The starting design is a 126-residue nanobody modelled against an ATP-binding protein from Pseudomonadota, or possibly one domain of it.

Target: MNIQIADITLHIDESLDAENRARIETAIRAVDGVVSVHAQTDRPHLMIVGYNPEKTSSAAILEAATAQGIHAELIGL

Starting design: QVQLVESGGGLVQAGDSLRLSCAASGRDSSIRASGWFRQALGKEREFVAVIFVSSGDTYYTDSVKGRFTISRDNAKNTVYLQMNSLKPEDTAVYYCARLASGGVTIVIDPNSYDYWGQGTQVTVSS

Folding the sequences together gives this model.
């Protein structure tokens, strides 16, 4: 197993309240290979996700978010 | 149905500033983001900057961070790229683009963008 961690930033179009933000973060953390999800109060539309690229991908992480009914985009690779 | 027209390019000296404009005409649909890309001679088109419509958040490629600023004027349906401290490596044709589609979207990937301008040349001499 490769322990190298990749980072990706998601931009979420919608303005999420705390409950919906927690729901999205939980869905992303449930993806096997995701090791961290960070959101800052001063950047409410951004989520920074750390993941093991041998277990998952940025596309799978994006899908986990959008499956929750929101619109999102990947920033960076 | 959207036409994008860039302007503001030209020949300048290293250290100079330029401001590019991207005016949109026609009926805008669900635009999610506006971006700038550039293509130097013999190279692939590369991401420069993006601004998101819903949040106003911006993101820049590393080589321009701190020097370039993307902004928008919703009333004029115009996106700007302020380019300060220009360097010879900034020489390229600059294209504006708009992202409207759903699905898997990667803002640094030109293939994610639905509408493109024709480009404006920026040349920075040493």
């Amino acid at each position: 197993m490769n322990i190298q961690i990749a980072d990706i930033t998601l931009h979420i179009d919608e303005s999420l309240d705390a409950e919906n933000r927690a729901r999205i973060e939980t869905a992303i953390r449930a993806v096997d290979g995701v090791v961290s999800v960070h959101a800052q109060t001063d950047r409410p539309h951004l989520m920074i996700v750390g993941y093991n690229p041998e277990k998952t991908s940025s596309a799978a992480i994006l899908e986990a978010a959008t499956a929750q009914g929101i619109h999102a985009e990947l920033i960076g690779l | 149905q959207v036409q994008l027209v860039e302007s503001g390019g030209g020949l300048v000296q290293a250290g100079d500033s330029l401001r590019l404009s991207c005016a949109a005409s026609g009926r805008d649909s669900s635009i999610r983001a506006s971006g700038w890309f550039r293509q130097a001679l013999g190279k692939e088109r590369e991401f420069v900057a993006v601004i998101f419509v819903s949040s106003g958040d911006t993101y820049y490629t590393d080589s321009v961070k701190g020097r370039f600023t993307i902004s928008r004027d919703n009333a004029k349906n115009t996106v700007y790229l302020q380019m300060n401290s220009l360097k010879p490596e900034d020489t390229a044709v600059y294209y504006c683009a708009r992202l409207a589609s759903g699905g898997v979207t990667i803002v640094i990937d030109p293939n994610s963008y639905d509408y493109w301008g024709q480009g404006t040349q920026v040349t920075v001499s040493s």

Residues are numbered sequentially along each chain, not by an antibody scheme. The nanobody's CDR3 runs alongside a target strand, where Thr105 and Val107 form backbone hydrogen bonds with target Leu74. CDR2 covers target His11 and Ile75, while Arg32 of CDR1 forms salt bridges with target Asp13 and Glu73. All structures and outcomes here are computed, not measured, and real binding may differ.

R32Y leaves predicted binding essentially unchanged. Arginine's salt bridges and its hydrogen bond to the target Ala72 backbone give way to tyrosine packing against Asp13 and His71 and hydrogen bonding to the latter. The new contacts may offset the loss, and the starting design remains the current lead.

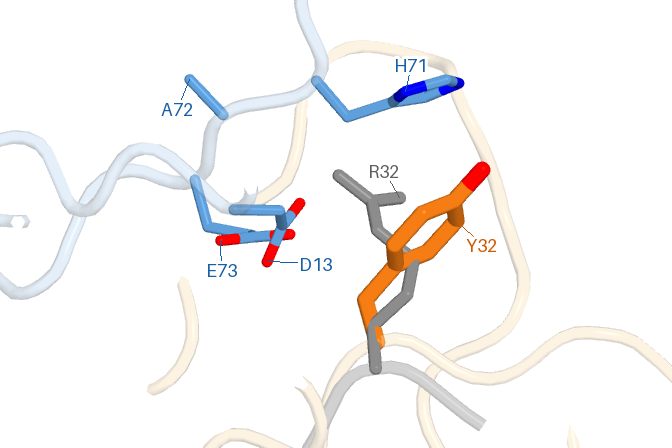
R32Y near Asp13, His71, Ala72 and Glu73, with the old side chain gray, the new one orange and target residues blue. Here and below, any dashes link polar atoms that lie close in one sampled model; the description keeps to bonds found in a majority of the models.

V107Y sharply reduces predicted binding. Valine lies against target Glu73 and Ile75, whereas the mutant cannot be placed reliably. An aromatic ring is probably too bulky where the backbones pair.

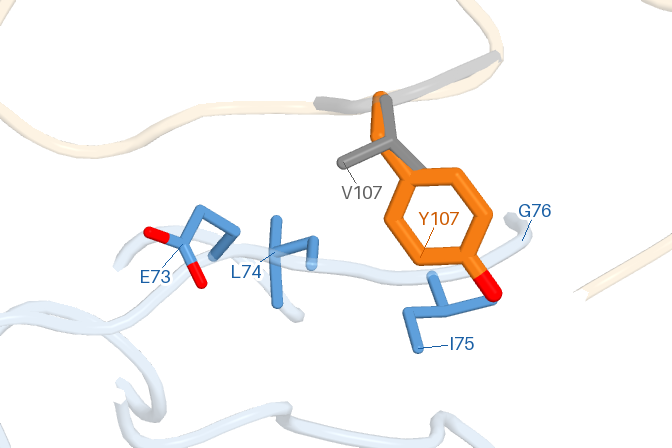
V107Y laid onto the earlier design's pose, near target Glu73, Leu74 and Ile75.

The S55H, I106L mutant is a poorer predicted binder. In the current lead, Ser55 hydrogen bonds to target His11 and touches His45, and Ile106 rests on target Leu74 and Leu77. The mutant's placement is uncertain, and either mutation could be responsible.

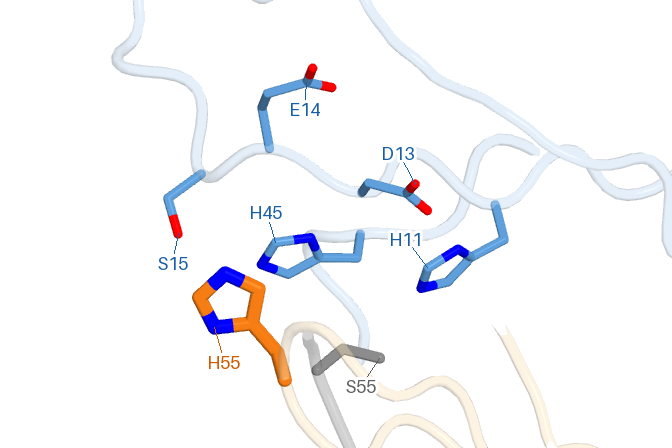
S55H near target His11, Asp13 and His45.

I108S comes out ahead in the prediction and becomes the current lead. This CDR3 position trades packing against target Gly76 and Leu77 for a hydrogen bond to the Leu77 backbone. A small polar residue may suit the end of the target chain better than a hydrophobic one.

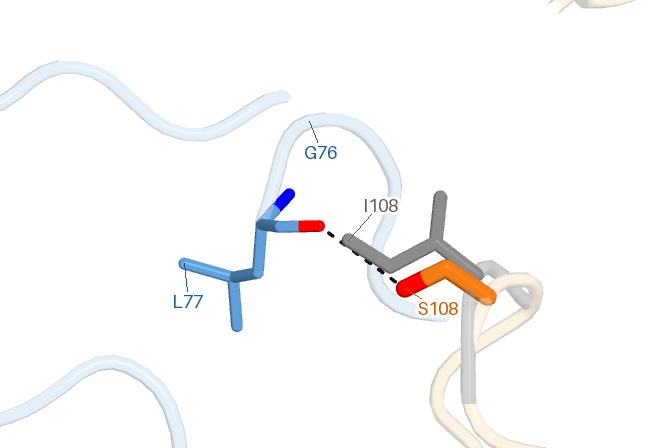
I108S beside target Gly76 and Leu77.

With Y59G and I106V together, predicted binding is reduced. Glycine gives up the CDR2 tyrosine's contact with target Ile75, and the shorter valine reaches Leu74 but not Leu77. Binder Ser108 also loses its hydrogen bond. Thinner coverage of this hydrophobic stretch is a plausible cause, though the mutations' shares are unknown.

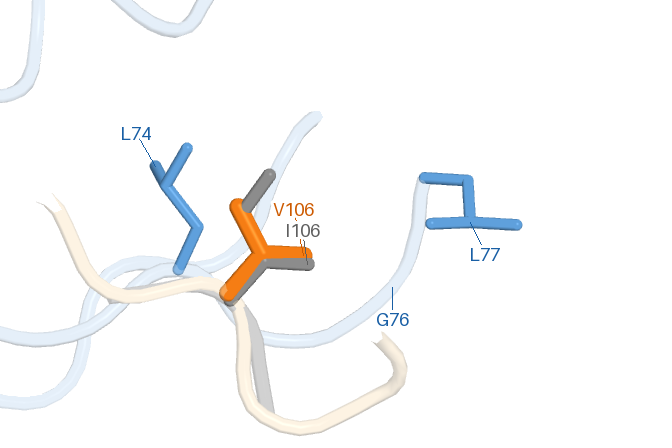
I106V beside target Leu74, Gly76 and Leu77.

V107K is computed to be strongly unfavorable. Valine's backbone bond to target Leu74 and packing on Ile75 give way to an unresolved binding arrangement. Like tyrosine, the long, charged lysine seems ill-suited to a site that accommodates a compact, strand-favoring residue.

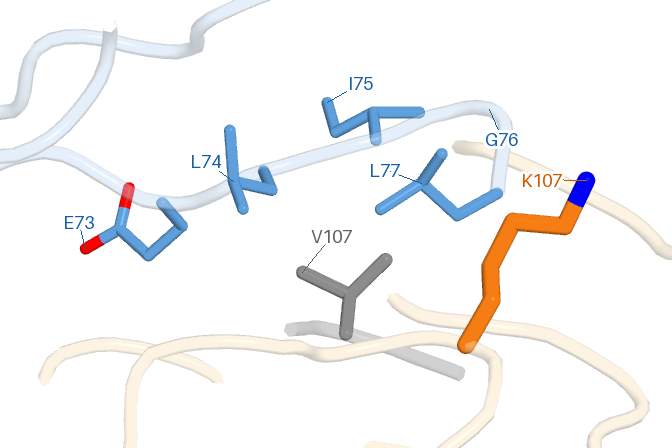
V107K laid onto the earlier design's pose, along target Glu73 to Leu77.

Combining S101G and T105S improves predicted binding, and both are carried forward. CDR3 position 101 has no consistent target contact before or after. Ser105 keeps the backbone bond to target Leu74 and lies against Glu73, but lacks threonine's hydrogen bond to Ala72, and binder Val104 leaves target Leu62. These contacts do not explain the gain, although glycine might let the loop settle more easily.

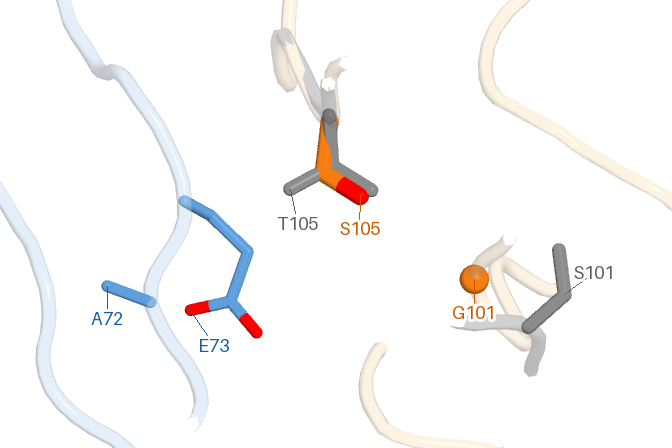
T105S and S101G, with target Ala72 and Glu73.

S55E falls far behind in the prediction. Glutamate retains serine's contacts with target His11 and His45, and binder Tyr59 gains contacts with target Arg43 and Leu46, but Arg32 loses its salt bridge to Asp13. A longer, acidic side chain near that acidic target residue may disturb the fit.

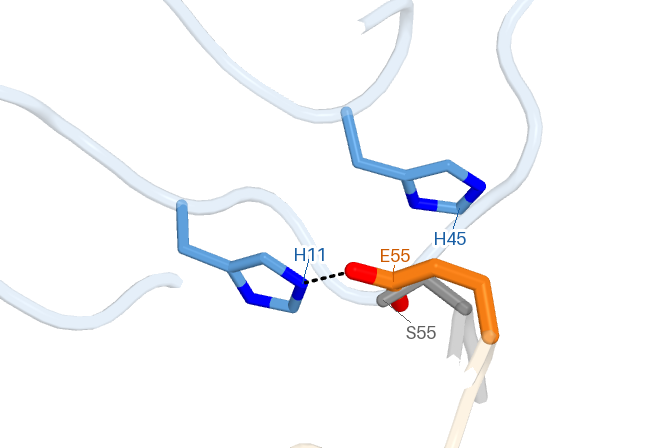
S55E beside target His11 and His45.

The pair D57E and S105T yields a much poorer predicted binder. In CDR2, Glu57 still touches target His11 and adds a salt bridge to Arg43, while Thr105 recovers the hydrogen bond to the target Ala72 backbone. The contacts leave the drop unexplained, showing that extra polar bonds need not mean a better design.

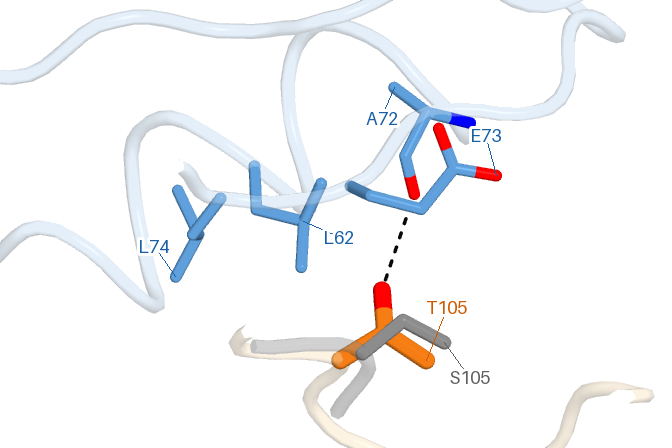
S105T near target Leu62, Ala72, Glu73 and Leu74.

Predicted binding is greatly reduced by S54A. Alanine still touches target Asp13 but lacks the hydroxyl through which this CDR2 serine bonds to the Asp13 backbone. That bond appears important, and renewed contact between binder Val104 and target Leu62 does not make up for it.

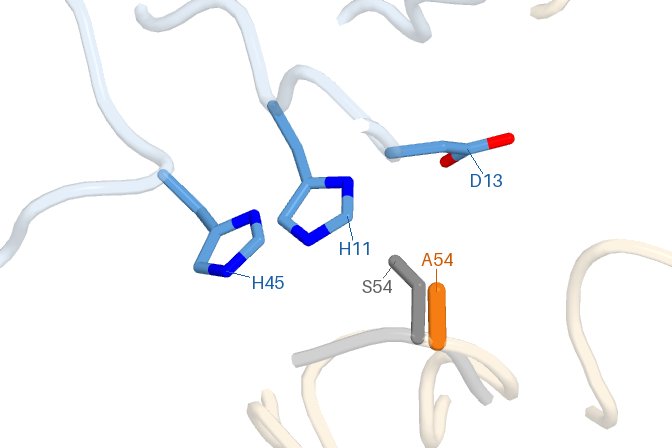
S54A near target His11, Asp13 and His45.

Introducing S105Y with S108L is computed to be unfavorable. Tyr105 preserves serine's contacts with target Glu73 and Leu74, while Leu108 exchanges the hydrogen bond to Leu77 for packing on Ile75 and Gly76. Losing that bond would fit the I108S result, but the tyrosine's bulk may also contribute.

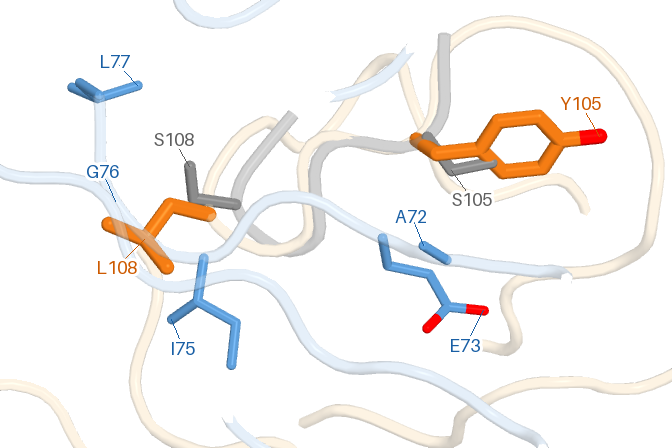
S105Y and S108L along target Ala72, Glu73, Ile75, Gly76 and Leu77.

The F52Y, Y59F mutant comes out far behind in the prediction. In the current lead, Phe52 of CDR2 sits against target His11, Glu73 and Ile75, with Tyr59 also on Ile75. Adding a hydroxyl to one ring and removing it from the other leaves no dependable model of the complex.

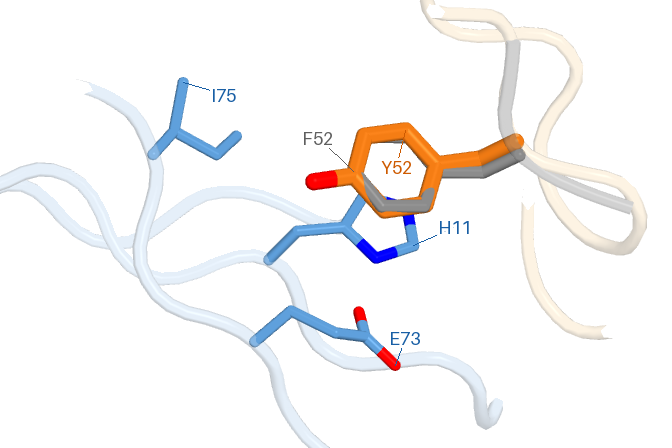
F52Y from the double mutant, near target His11, Glu73 and Ile75.

F52Y alone also reduces predicted binding severely, again without a well-defined pose. It is thus sufficient for a loss like the double mutant's. The space around the phenylalanine may lack room or a bonding partner for a hydroxyl.

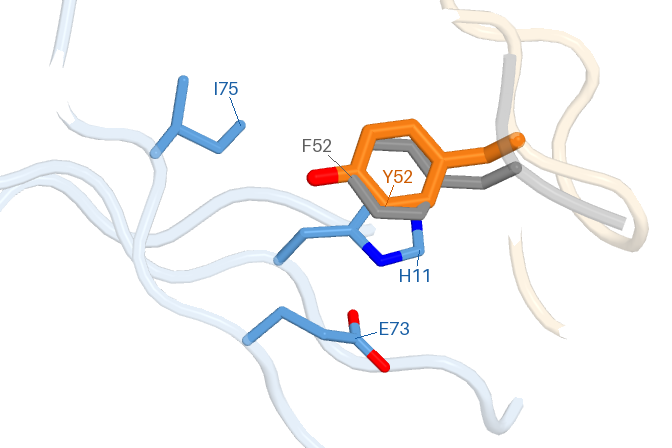
F52Y as a single mutation, near target His11, Glu73 and Ile75.

T58S gives a poorer predicted binder. The CDR2 threonine only grazes target Arg43, serine makes no lasting contact, and neighboring Asp57 slips off target His11. The effect may be indirect, with the branched threonine helping to hold CDR2 in shape.

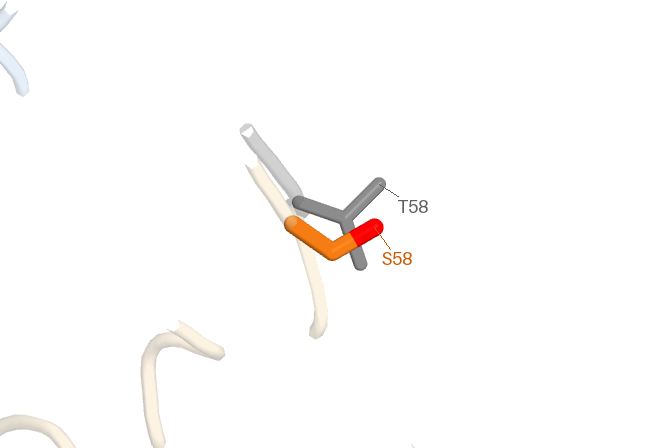
T58S, with no target residue close enough to be drawn.

R32Y, now made in the current lead, reduces predicted binding. Tyrosine again replaces the salt bridges to target Asp13 and Glu73 with a hydrogen bond to His71, and binder Leu99 gains contact with Glu73. Since the same mutation is neutral in the starting design, the value of the positive charge seems to depend on the rest of the interface.

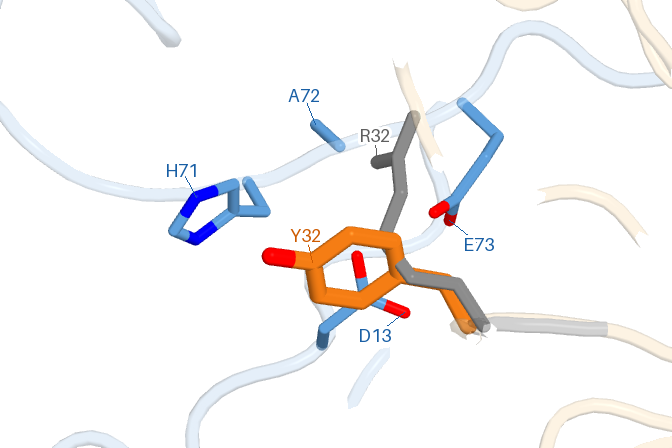
R32Y near target Asp13, His71, Ala72 and Glu73.

G56D together with Y59H is computed to be favorable, and this mutant becomes the current lead. CDR2 position 56 has no steady target partner as either residue, and histidine rests on target Ile75 as tyrosine does. The contacts offer no explanation, and neither mutation can be credited alone.

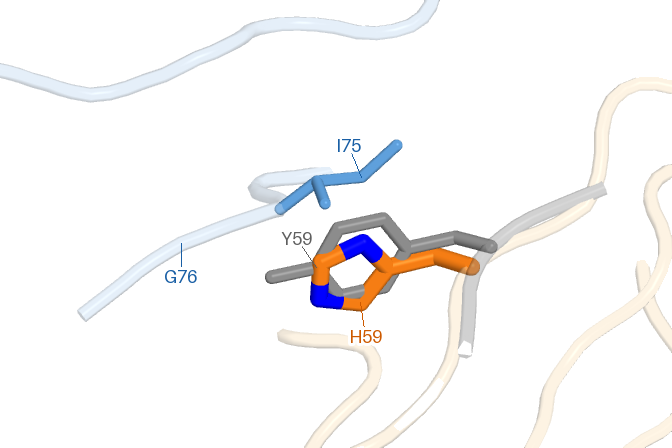
Y59H beside target Ile75 and Gly76.

S55L makes a far poorer predicted binder. Leucine cannot supply serine's hydrogen bond to target His11, and the mutant has no reliable docked position. Taken with the histidine and glutamate mutants, this suggests that space near target His11 and His45 is limited.

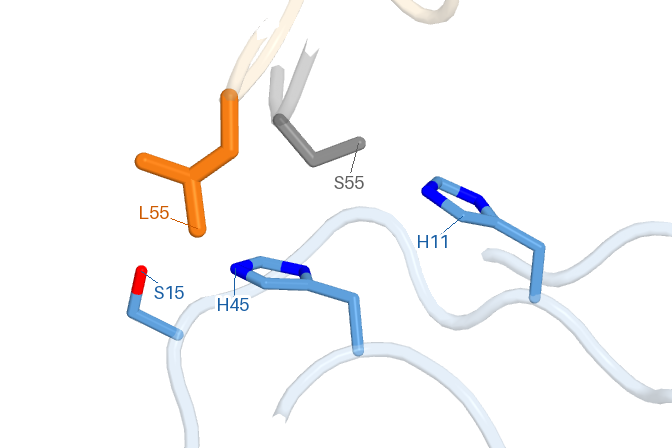
S55L near target His11, Ser15 and His45.

The best design overall carries G56D, Y59H, S101G, T105S and I108S. Its predicted binding is much improved over the start, and its interface is modelled with moderate confidence.

Final design: QVQLVESGGGLVQAGDSLRLSCAASGRDSSIRASGWFRQALGKEREFVAVIFVSSDDTHYTDSVKGRFTISRDNAKNTVYLQMNSLKPEDTAVYYCARLAGGGVSIVSDPNSYDYWGQGTQVTVSS

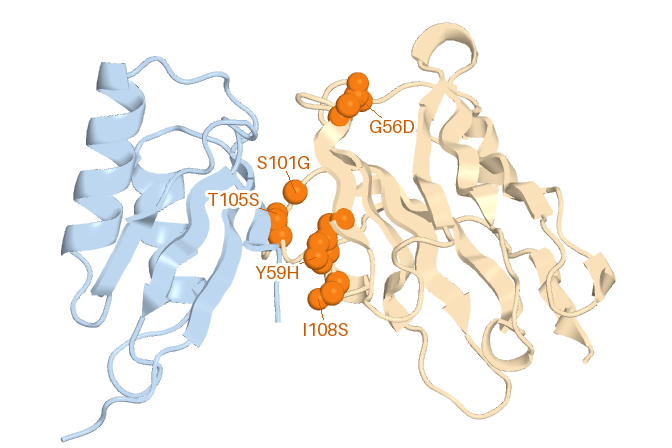
The final complex, with the target pale blue, the binder pale orange and side chains that differ from the start as orange spheres.

The predictions favor a binder that pairs CDR3 with the target backbone at Leu74 and covers the nearby hydrophobic surface with compact side chains, Ile106 and Val107. Serine is preferred to isoleucine at binder position 108, although its hydrogen bond is not evident in the final model. Ser105 with Gly101 is favored as a pair, as is Asp56 with His59, which keeps a ring on target Ile75.

In CDR2, the predictions favor phenylalanine at 52 against target His11, Glu73 and Ile75, and small hydroxyl side chains at 54 and 55 for the Asp13 backbone and the His11 region. Thr58 is best retained, along with Asp57, which forms a salt bridge to target Arg43 in the final model. In CDR1, Arg32 complements the acidic Asp13 and Glu73. The changes most clearly disfavored are a bulky or long charged residue at 107, a larger residue at 55, an added hydroxyl at 52 and loss of the hydroxyl at 54.